# A Nanobody Against a Kribbella Bacteriocin

A tryptophan, flanked by a pair of glycines and a tyrosine, marked one strand of the target, a lactococcin 972 family bacteriocin from Kribbella (possibly a single domain of it). The binder was a 115-residue nanobody. All structures and effects on binding were computed, not measured.

Target: MSTFRKSAALTGALAAGVLAVSLATTGIASAATVSGGWYSTSGACNQAGRNITGNPSSPYEGWSWSCPYVSSHNPHYHLVLSS

Starting nanobody: QVQLQESGGGLVQAGGSLRLSCAVSGISVSTAFSYWYRQAPGKQRELVAIIDLDGNTRYADSAKGRFTISRDNTKNTVYLQMDNLKPEDTAVYYCNALDPYGHYWGQGTQVTVSS

Co-folded model of the target and the binder:
């Protein structure tokens, strides 16, 4: 069941197949991750995560994010977006 | 202020090709996700292609194999190469960019594919 979904109206008029509860057929890429850039403070990183995943028009709306500190990179905070 | 300006749309016969351009000012395309939506008459807007900050690309099923999104950081421009066009590709195509501070839209360019 992986398809692009836009706007809240999930056009999911499931044509015949909503059955779907999950199963998908198994599956979708179980971990799509995408870099959202690097930031010098945790606050900047988290604000970017909120903006990118909370925007209704964003292709990443509803994704999760994290901002790990990576000591070997400057800036240190990596925005990681996950589906 | 951030501006996105699409160009390259027009009328083309089925099977033909077009290249859309999106000139960006006010931000660098290297710091933003860039993508193309399209909206056909009577339909909801549909995401077509994305290019992320690392240059990785993703496509809607309807575009895979025929469309290619790309970016030129030197010209600060995003492209959509569209090959083997079909009448169902007829739509207004919008360039979009998304960075940590905002979501930016172009005005759209019309693509019409005749049979």
């Amino acid at each position: 069941m992986s398809t692009f979904r836009k706007s809240a109206a999930l056009t999911g008029a499931l044509a015949a197949g909503v059955l779907a509860v999950s199963l998908a057929t198994t599956g979708i890429a179980s971990a799509a991750t995408v870099s959202g850039g690097w930031y010098s403070t945790s606050g900047a990183c988290n604000q970017a995560g909120r903006n990118i995943t909370g925007n209704p028009s964003s292709p990443y709306e509803g994704w999760s994010w994290s901002c790990p500190y990576v000591s070997s990179h400057n800036p240190h905070y990596h925005l990681v977006l996950s589906s | 202020q951030v501006q996105l300006q699409e160009s390259g749309g027009g009328l083309v016969q089925a099977g033909g090709s077009l290249r859309l351009s999106c000139a960006v000012s006010g931000i660098s395309v290297s710091t933003a996700f860039s993508y193309w939506y399209r909206q056909a008459p009577g339909k909801q807007r549909e995401l077509v292609a994305i290019i992320d900050l690392d240059g990785n690309t993703r496509y809607a099923d309807s575009a895979k194999g025929r469309f290619t999104i790309s970016r030129d950081n030197t010209k600060n421009t995003v492209y959509l190469q569209m090959d083997n066009l079909k009448p169902e590709d007829t739509a207004v195509y919008y360039c979009n960019a998304l960075d940590p501070y905002g979501h930016y839209w172009g005005q759209g360019t019309q693509v019409t594919v005749s049979s």

Numbering ran sequentially along each chain, without an antibody scheme. Every swap was made in the nanobody, on the best design so far, called the incumbent.

## 1. L98E

L98E, in CDR3, ranked higher than the starting design and became the incumbent. The start had no reliable placement, whereas the glutamate hydrogen-bonded to target S58 and lay against it. A polar partner for that loop serine may have helped settle the complex.

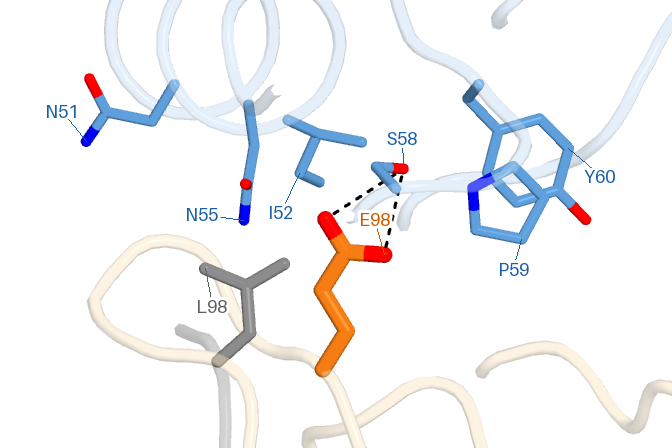
L98E near target S58, P59 and Y60, with the old side chain gray, the new one orange and target residues blue. In every panel, a dashed line is a polar contact in that particular model; the text counts only contacts that most of the models share.

## 2. R58T

The CDR2 swap R58T was predicted to impair binding severely. The arginine had hydrogen-bonded to the backbone of target T33 and rested on target V34. Threonine was probably too short to reach, and the candidate had no dependable pose.

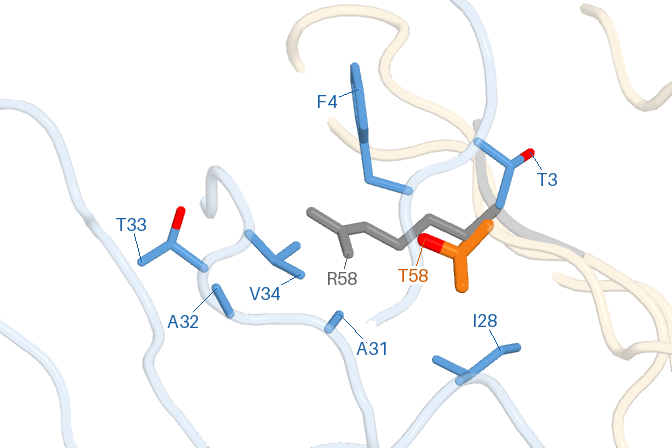
R58T laid onto the incumbent's pose, near target T33 and V34.

## 3. Y35I + D52G + R58H + P100F

Y35I + D52G + R58H + P100F ranked far lower, with no convincing placement. Binder Y35 had leaned on target P59 and Y60, and binder P100 on target A48, while binder D52 had only grazed the target. Losing the arginine again may have contributed, but the effects could not be separated.

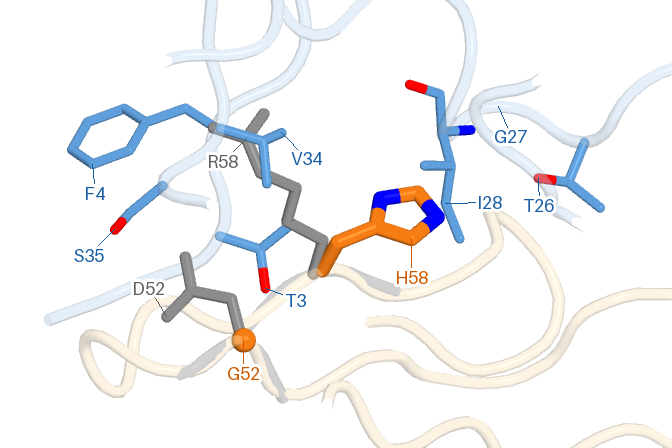
R58H and D52G laid onto the incumbent's pose, near target V34 and S35.

## 4. L53Q

L53Q, in CDR2, was predicted to be very harmful. The leucine had covered target G36 and G37, where the absence of side chains exposed the strand's backbone. A flexible, polar glutamine presumably suited that flat patch poorly, and the pose became uncertain.

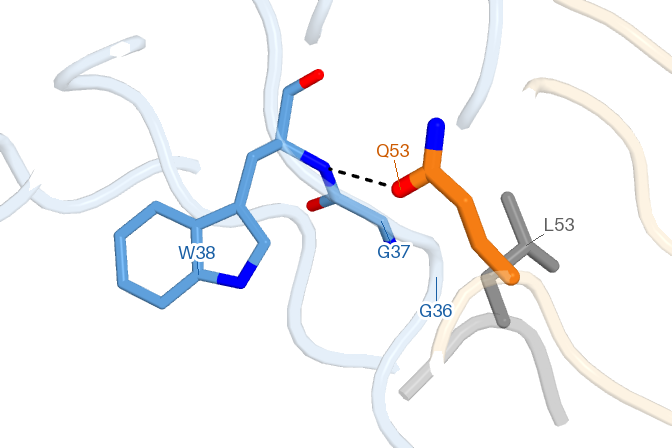
L53Q beside target G36, G37 and W38.

## 5. P100F

With P100F alone, the candidate ranked lower and could not be placed reliably. The CDR3 proline had sat on target A48, its backbone hydrogen-bonded to target N51. Phenylalanine may have crowded this helix or loosened the loop that presented the bond.

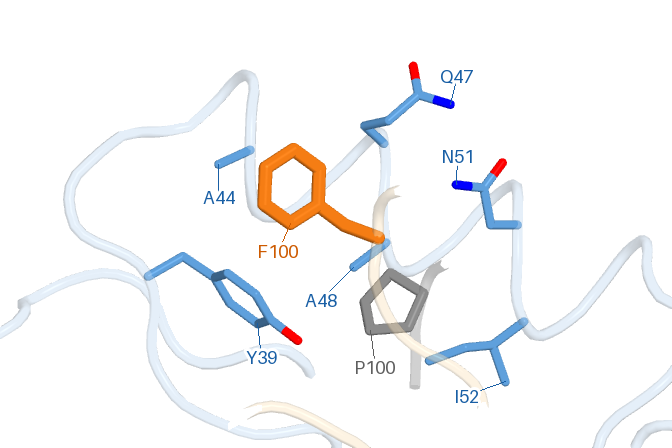
P100F facing target A48 and N51.

## 6. Y35M + D54F + Y59R + P100F

A large loss of binding was predicted for Y35M + D54F + Y59R + P100F, which had no trustworthy pose. Besides repeating the unfavorable proline swap, it removed binder D54's hydrogen bond to target S35 and binder Y35's ring from target P59 and Y60. Either could have deepened the loss.

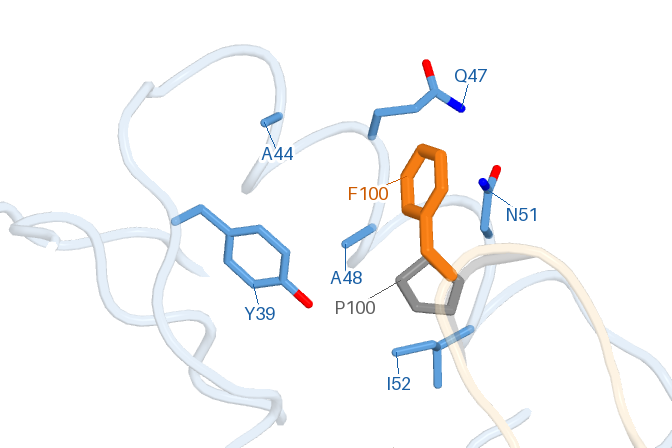
P100F laid onto the incumbent's pose, near target A48 and N51.

## 7. H103F

H103F, in CDR3, ranked far higher and took over as incumbent. Histidine had touched target S57; in a shifted pose, phenylalanine lay across both target S57 and S58. The larger, nonpolar ring probably covered this loop better, at less cost in shedding water.

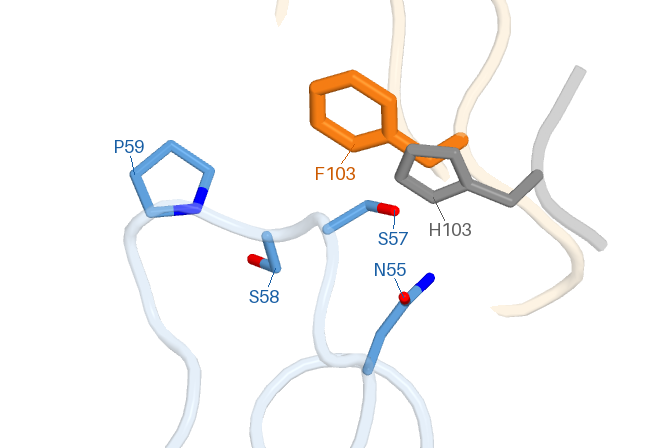
H103F against target N55, S57, S58 and P59.

## 8. Y35F + Y59H + P100R + G102A

The candidate carrying Y35F + Y59H + P100R + G102A ranked far lower and lacked a credible placement. Binder Y59 and G102 had contributed little contact, but binder P100 had packed against target Y39 and A48. Its replacement was a plausible cause, though not an isolated one.

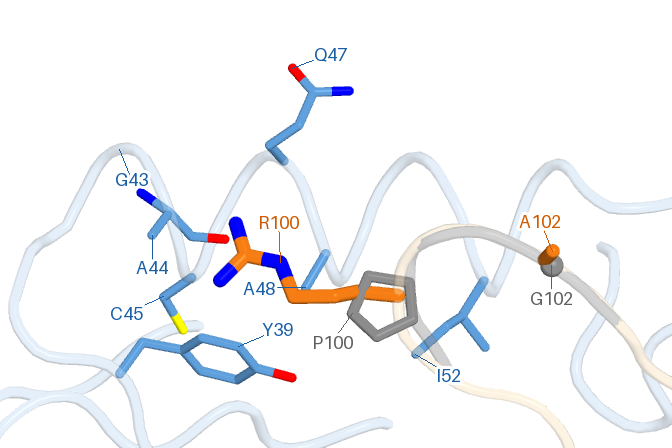
P100R and G102A laid onto the incumbent's pose, near target Y39, A48 and I52.

## 9. Y35L + D54T + R58V + Y59V

Y35L + D54T + R58V + Y59V was predicted to impair binding greatly. Binder R58 only brushed the target in this incumbent, so the more visible losses were binder D54's bond to target S35 and binder Y35's packing. Without a reliable new pose, the cause stayed unresolved.

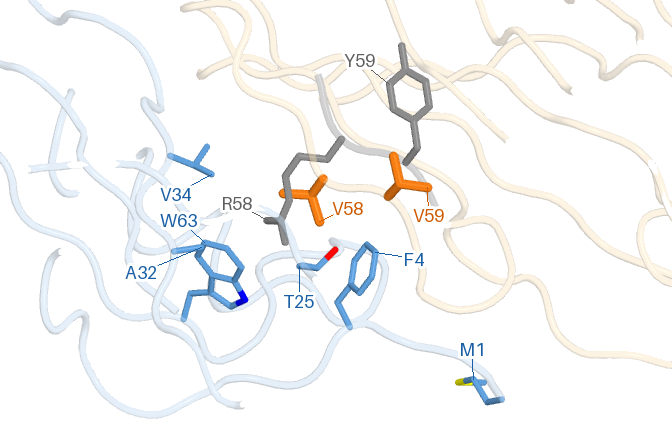
R58V and Y59V near target A32 and V34.

## 10. L53P

L53P was predicted to improve binding and was carried forward. The pose shifted, but proline covered target G36 and G37 just as leucine had, so the contacts did not explain the gain. Proline may have stiffened CDR2 while preserving the nonpolar surface that glutamine lacked.

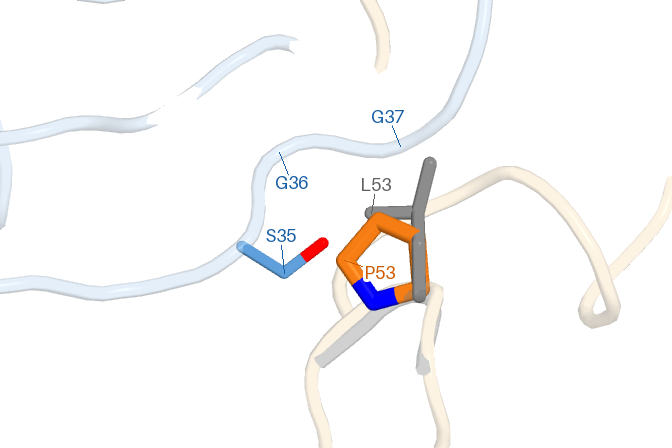
L53P beside target S35, G36 and G37, with the old binder laid onto the new pose.

## 11. S28T + A32T + P53G + E98L

S28T + A32T + P53G + E98L ranked far lower. Binder positions 28 and 32 made no lasting contact before or after. In the altered pose, the new glycine lost hold of target G36 and G37, and the leucine traded the bond to target S58 for packing on target I52. Either change could have mattered.

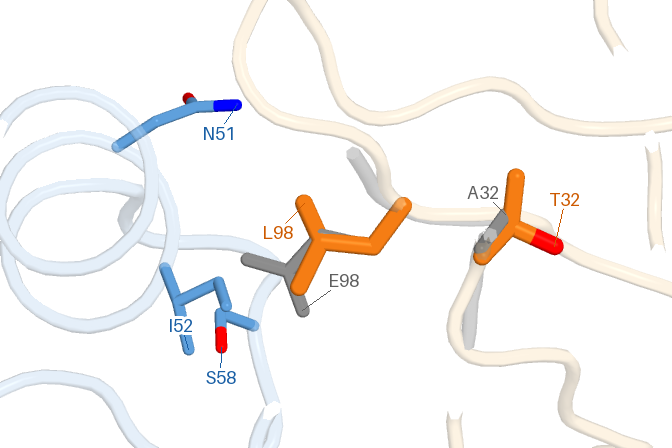
E98L and A32T with target N51, I52 and S58, the old binder laid onto the new pose.

## 12. F33I + Y35N + E98V + D99T

F33I + Y35N + E98V + D99T ranked higher and became the incumbent. In CDR1, the isoleucine kept contact with target V34, G36 and Y60 but gave up L81, and the asparagine hydrogen-bonded to target Y60. The valine exchanged the bond to target S58 for a nonpolar seat on target I52, P59 and Y60, while binder position 99 stayed peripheral.

As the pose moved, binder I50 gained target V34 and binder D52 bonded to the backbone of target S35. Binder L47 left target P59, and binder P53 left target G36. The gain belonged to the combination.

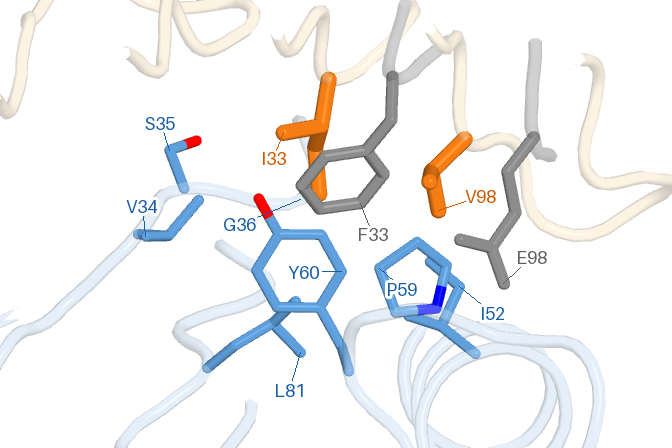
F33I and E98V among target V34, G36, I52, P59 and Y60.

## 13. I50F

The CDR2 swap I50F was predicted to be harmful. Isoleucine had bridged target V34 and Y60, but phenylalanine kept only V34. The pose moved and binder R58 lost its bond to the backbone of target T33, suggesting that the ring was too bulky.

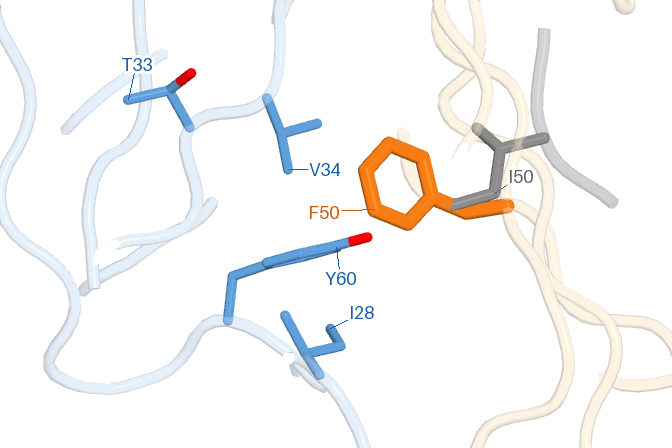
I50F near target T33, V34 and Y60.

## 14. I33N + D52N + R58K + F103Y

For I33N + D52N + R58K + F103Y, the prediction was much weaker binding and no settled pose. The swaps added polarity where binder I33 and F103 had packed, and altered the groups bonded to the backbone at target S35 and T33. No single swap could be blamed.

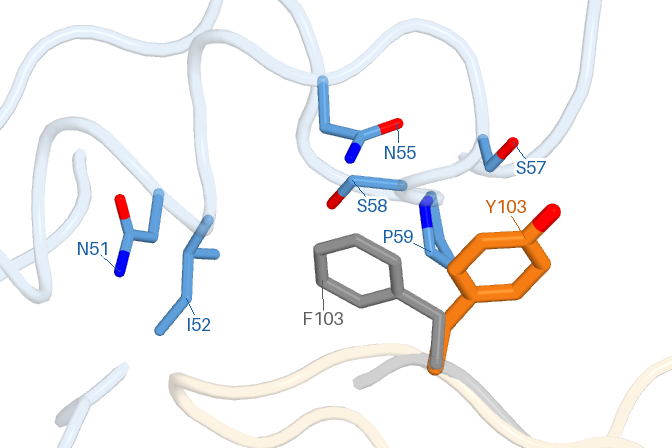
F103Y laid onto the incumbent's pose, near target I52, N55, S57 and S58.

## 15. D54Y

D54Y, in CDR2, ranked far lower. The aspartate had hydrogen-bonded to target S35, W38 and H78, whereas tyrosine merely rested on the tryptophan in a displaced pose. Aromatic contact apparently could not replace a compact carboxylate among these polar groups.

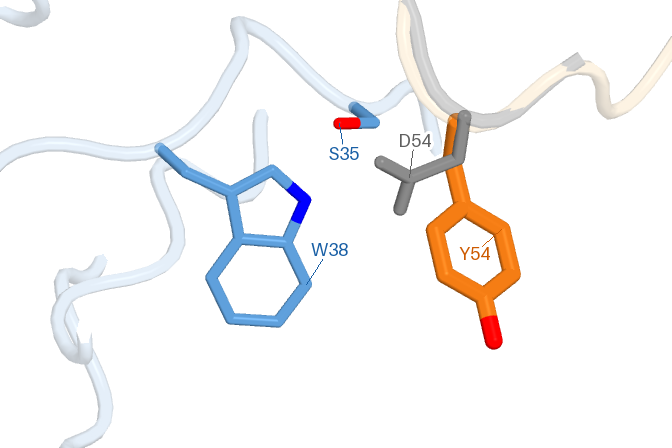
D54Y beside target S35 and W38, with the old binder laid onto the new pose.

## 16. V98I

V98I was predicted to impair binding. Isoleucine touched target I52, P59 and Y60 as valine had, but binder I50 lost contact with target V34. The extra carbon may have propped the surfaces apart.

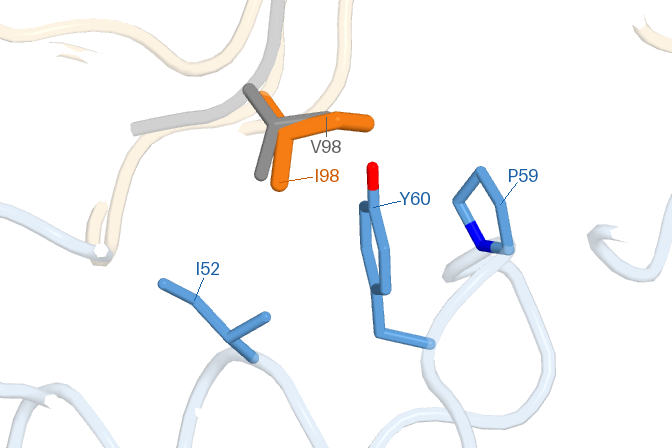
V98I against target I52, P59 and Y60.

## 17. I50R

The I50R candidate ranked lower. Like phenylalanine, arginine kept target V34 but lost Y60, and the shifted pose broke binder R58's bond to target T33. The same result from such different side chains pointed to size or shape more than charge.

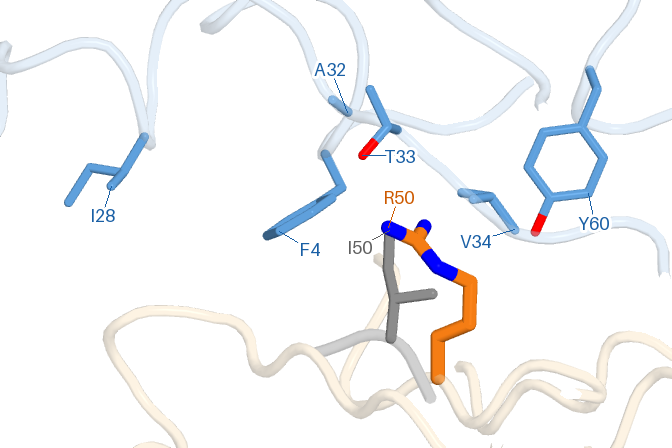
I50R near target T33, V34 and Y60.

## 18. Y59L

Y59L, in CDR2, was predicted to be harmless, ranking about level with the incumbent, which stayed. Both side chains only skimmed target I28, consistent with a position at the rim of the interface.

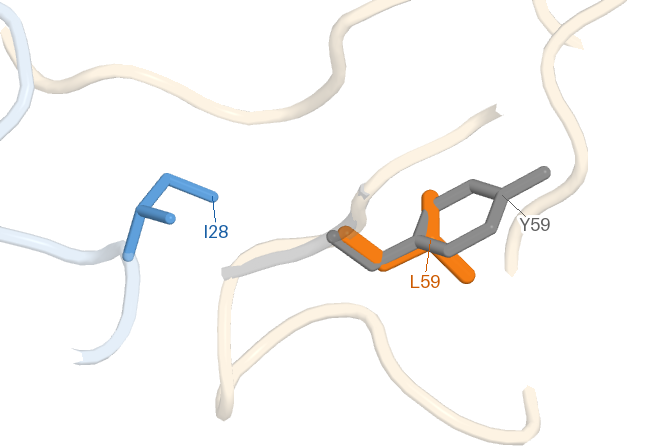
Y59L beside target I28, with the old binder laid onto the new pose.

## What the target wanted

The best design was candidate 12, carrying F33I + Y35N + L53P + L98V + D99T + H103F relative to the start. It ranked far higher than the starting nanobody and had a confidently modelled interface.

Final nanobody: QVQLQESGGGLVQAGGSLRLSCAVSGISVSTAISNWYRQAPGKQRELVAIIDPDGNTRYADSAKGRFTISRDNTKNTVYLQMDNLKPEDTAVYYCNAVTPYGFYWGQGTQVTVSS

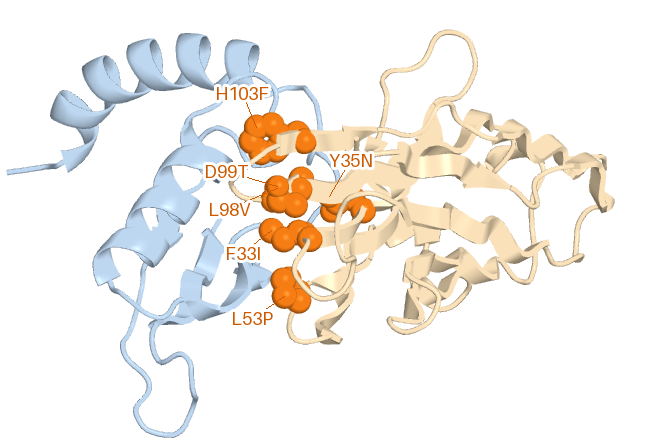
The final complex, with the target pale blue, the binder pale orange and side chains that differ from the start as orange spheres.

Along the target's strand, the predictions favored precise polar partners: binder D54 for target S35, W38 and H78, and binder D52 and R58 for the backbone at target S35 and T33. Binder P53 suited the flat surface at target G37.

Around target Y60, they favored modest, branched nonpolar side chains at binder I33, I50 and V98, with binder N35 supplying a hydrogen bond, although I33 and N35 were never introduced alone. Binder P100 fitted the helix at target A48, N51 and I52, and the nonpolar ring of binder F103 covered target I52 and the loop at N55, S57 and S58.

The predictions argued against extra bulk at binder positions 50, 54, 98 and 100, a short side chain at 58, and a flexible polar one at 53.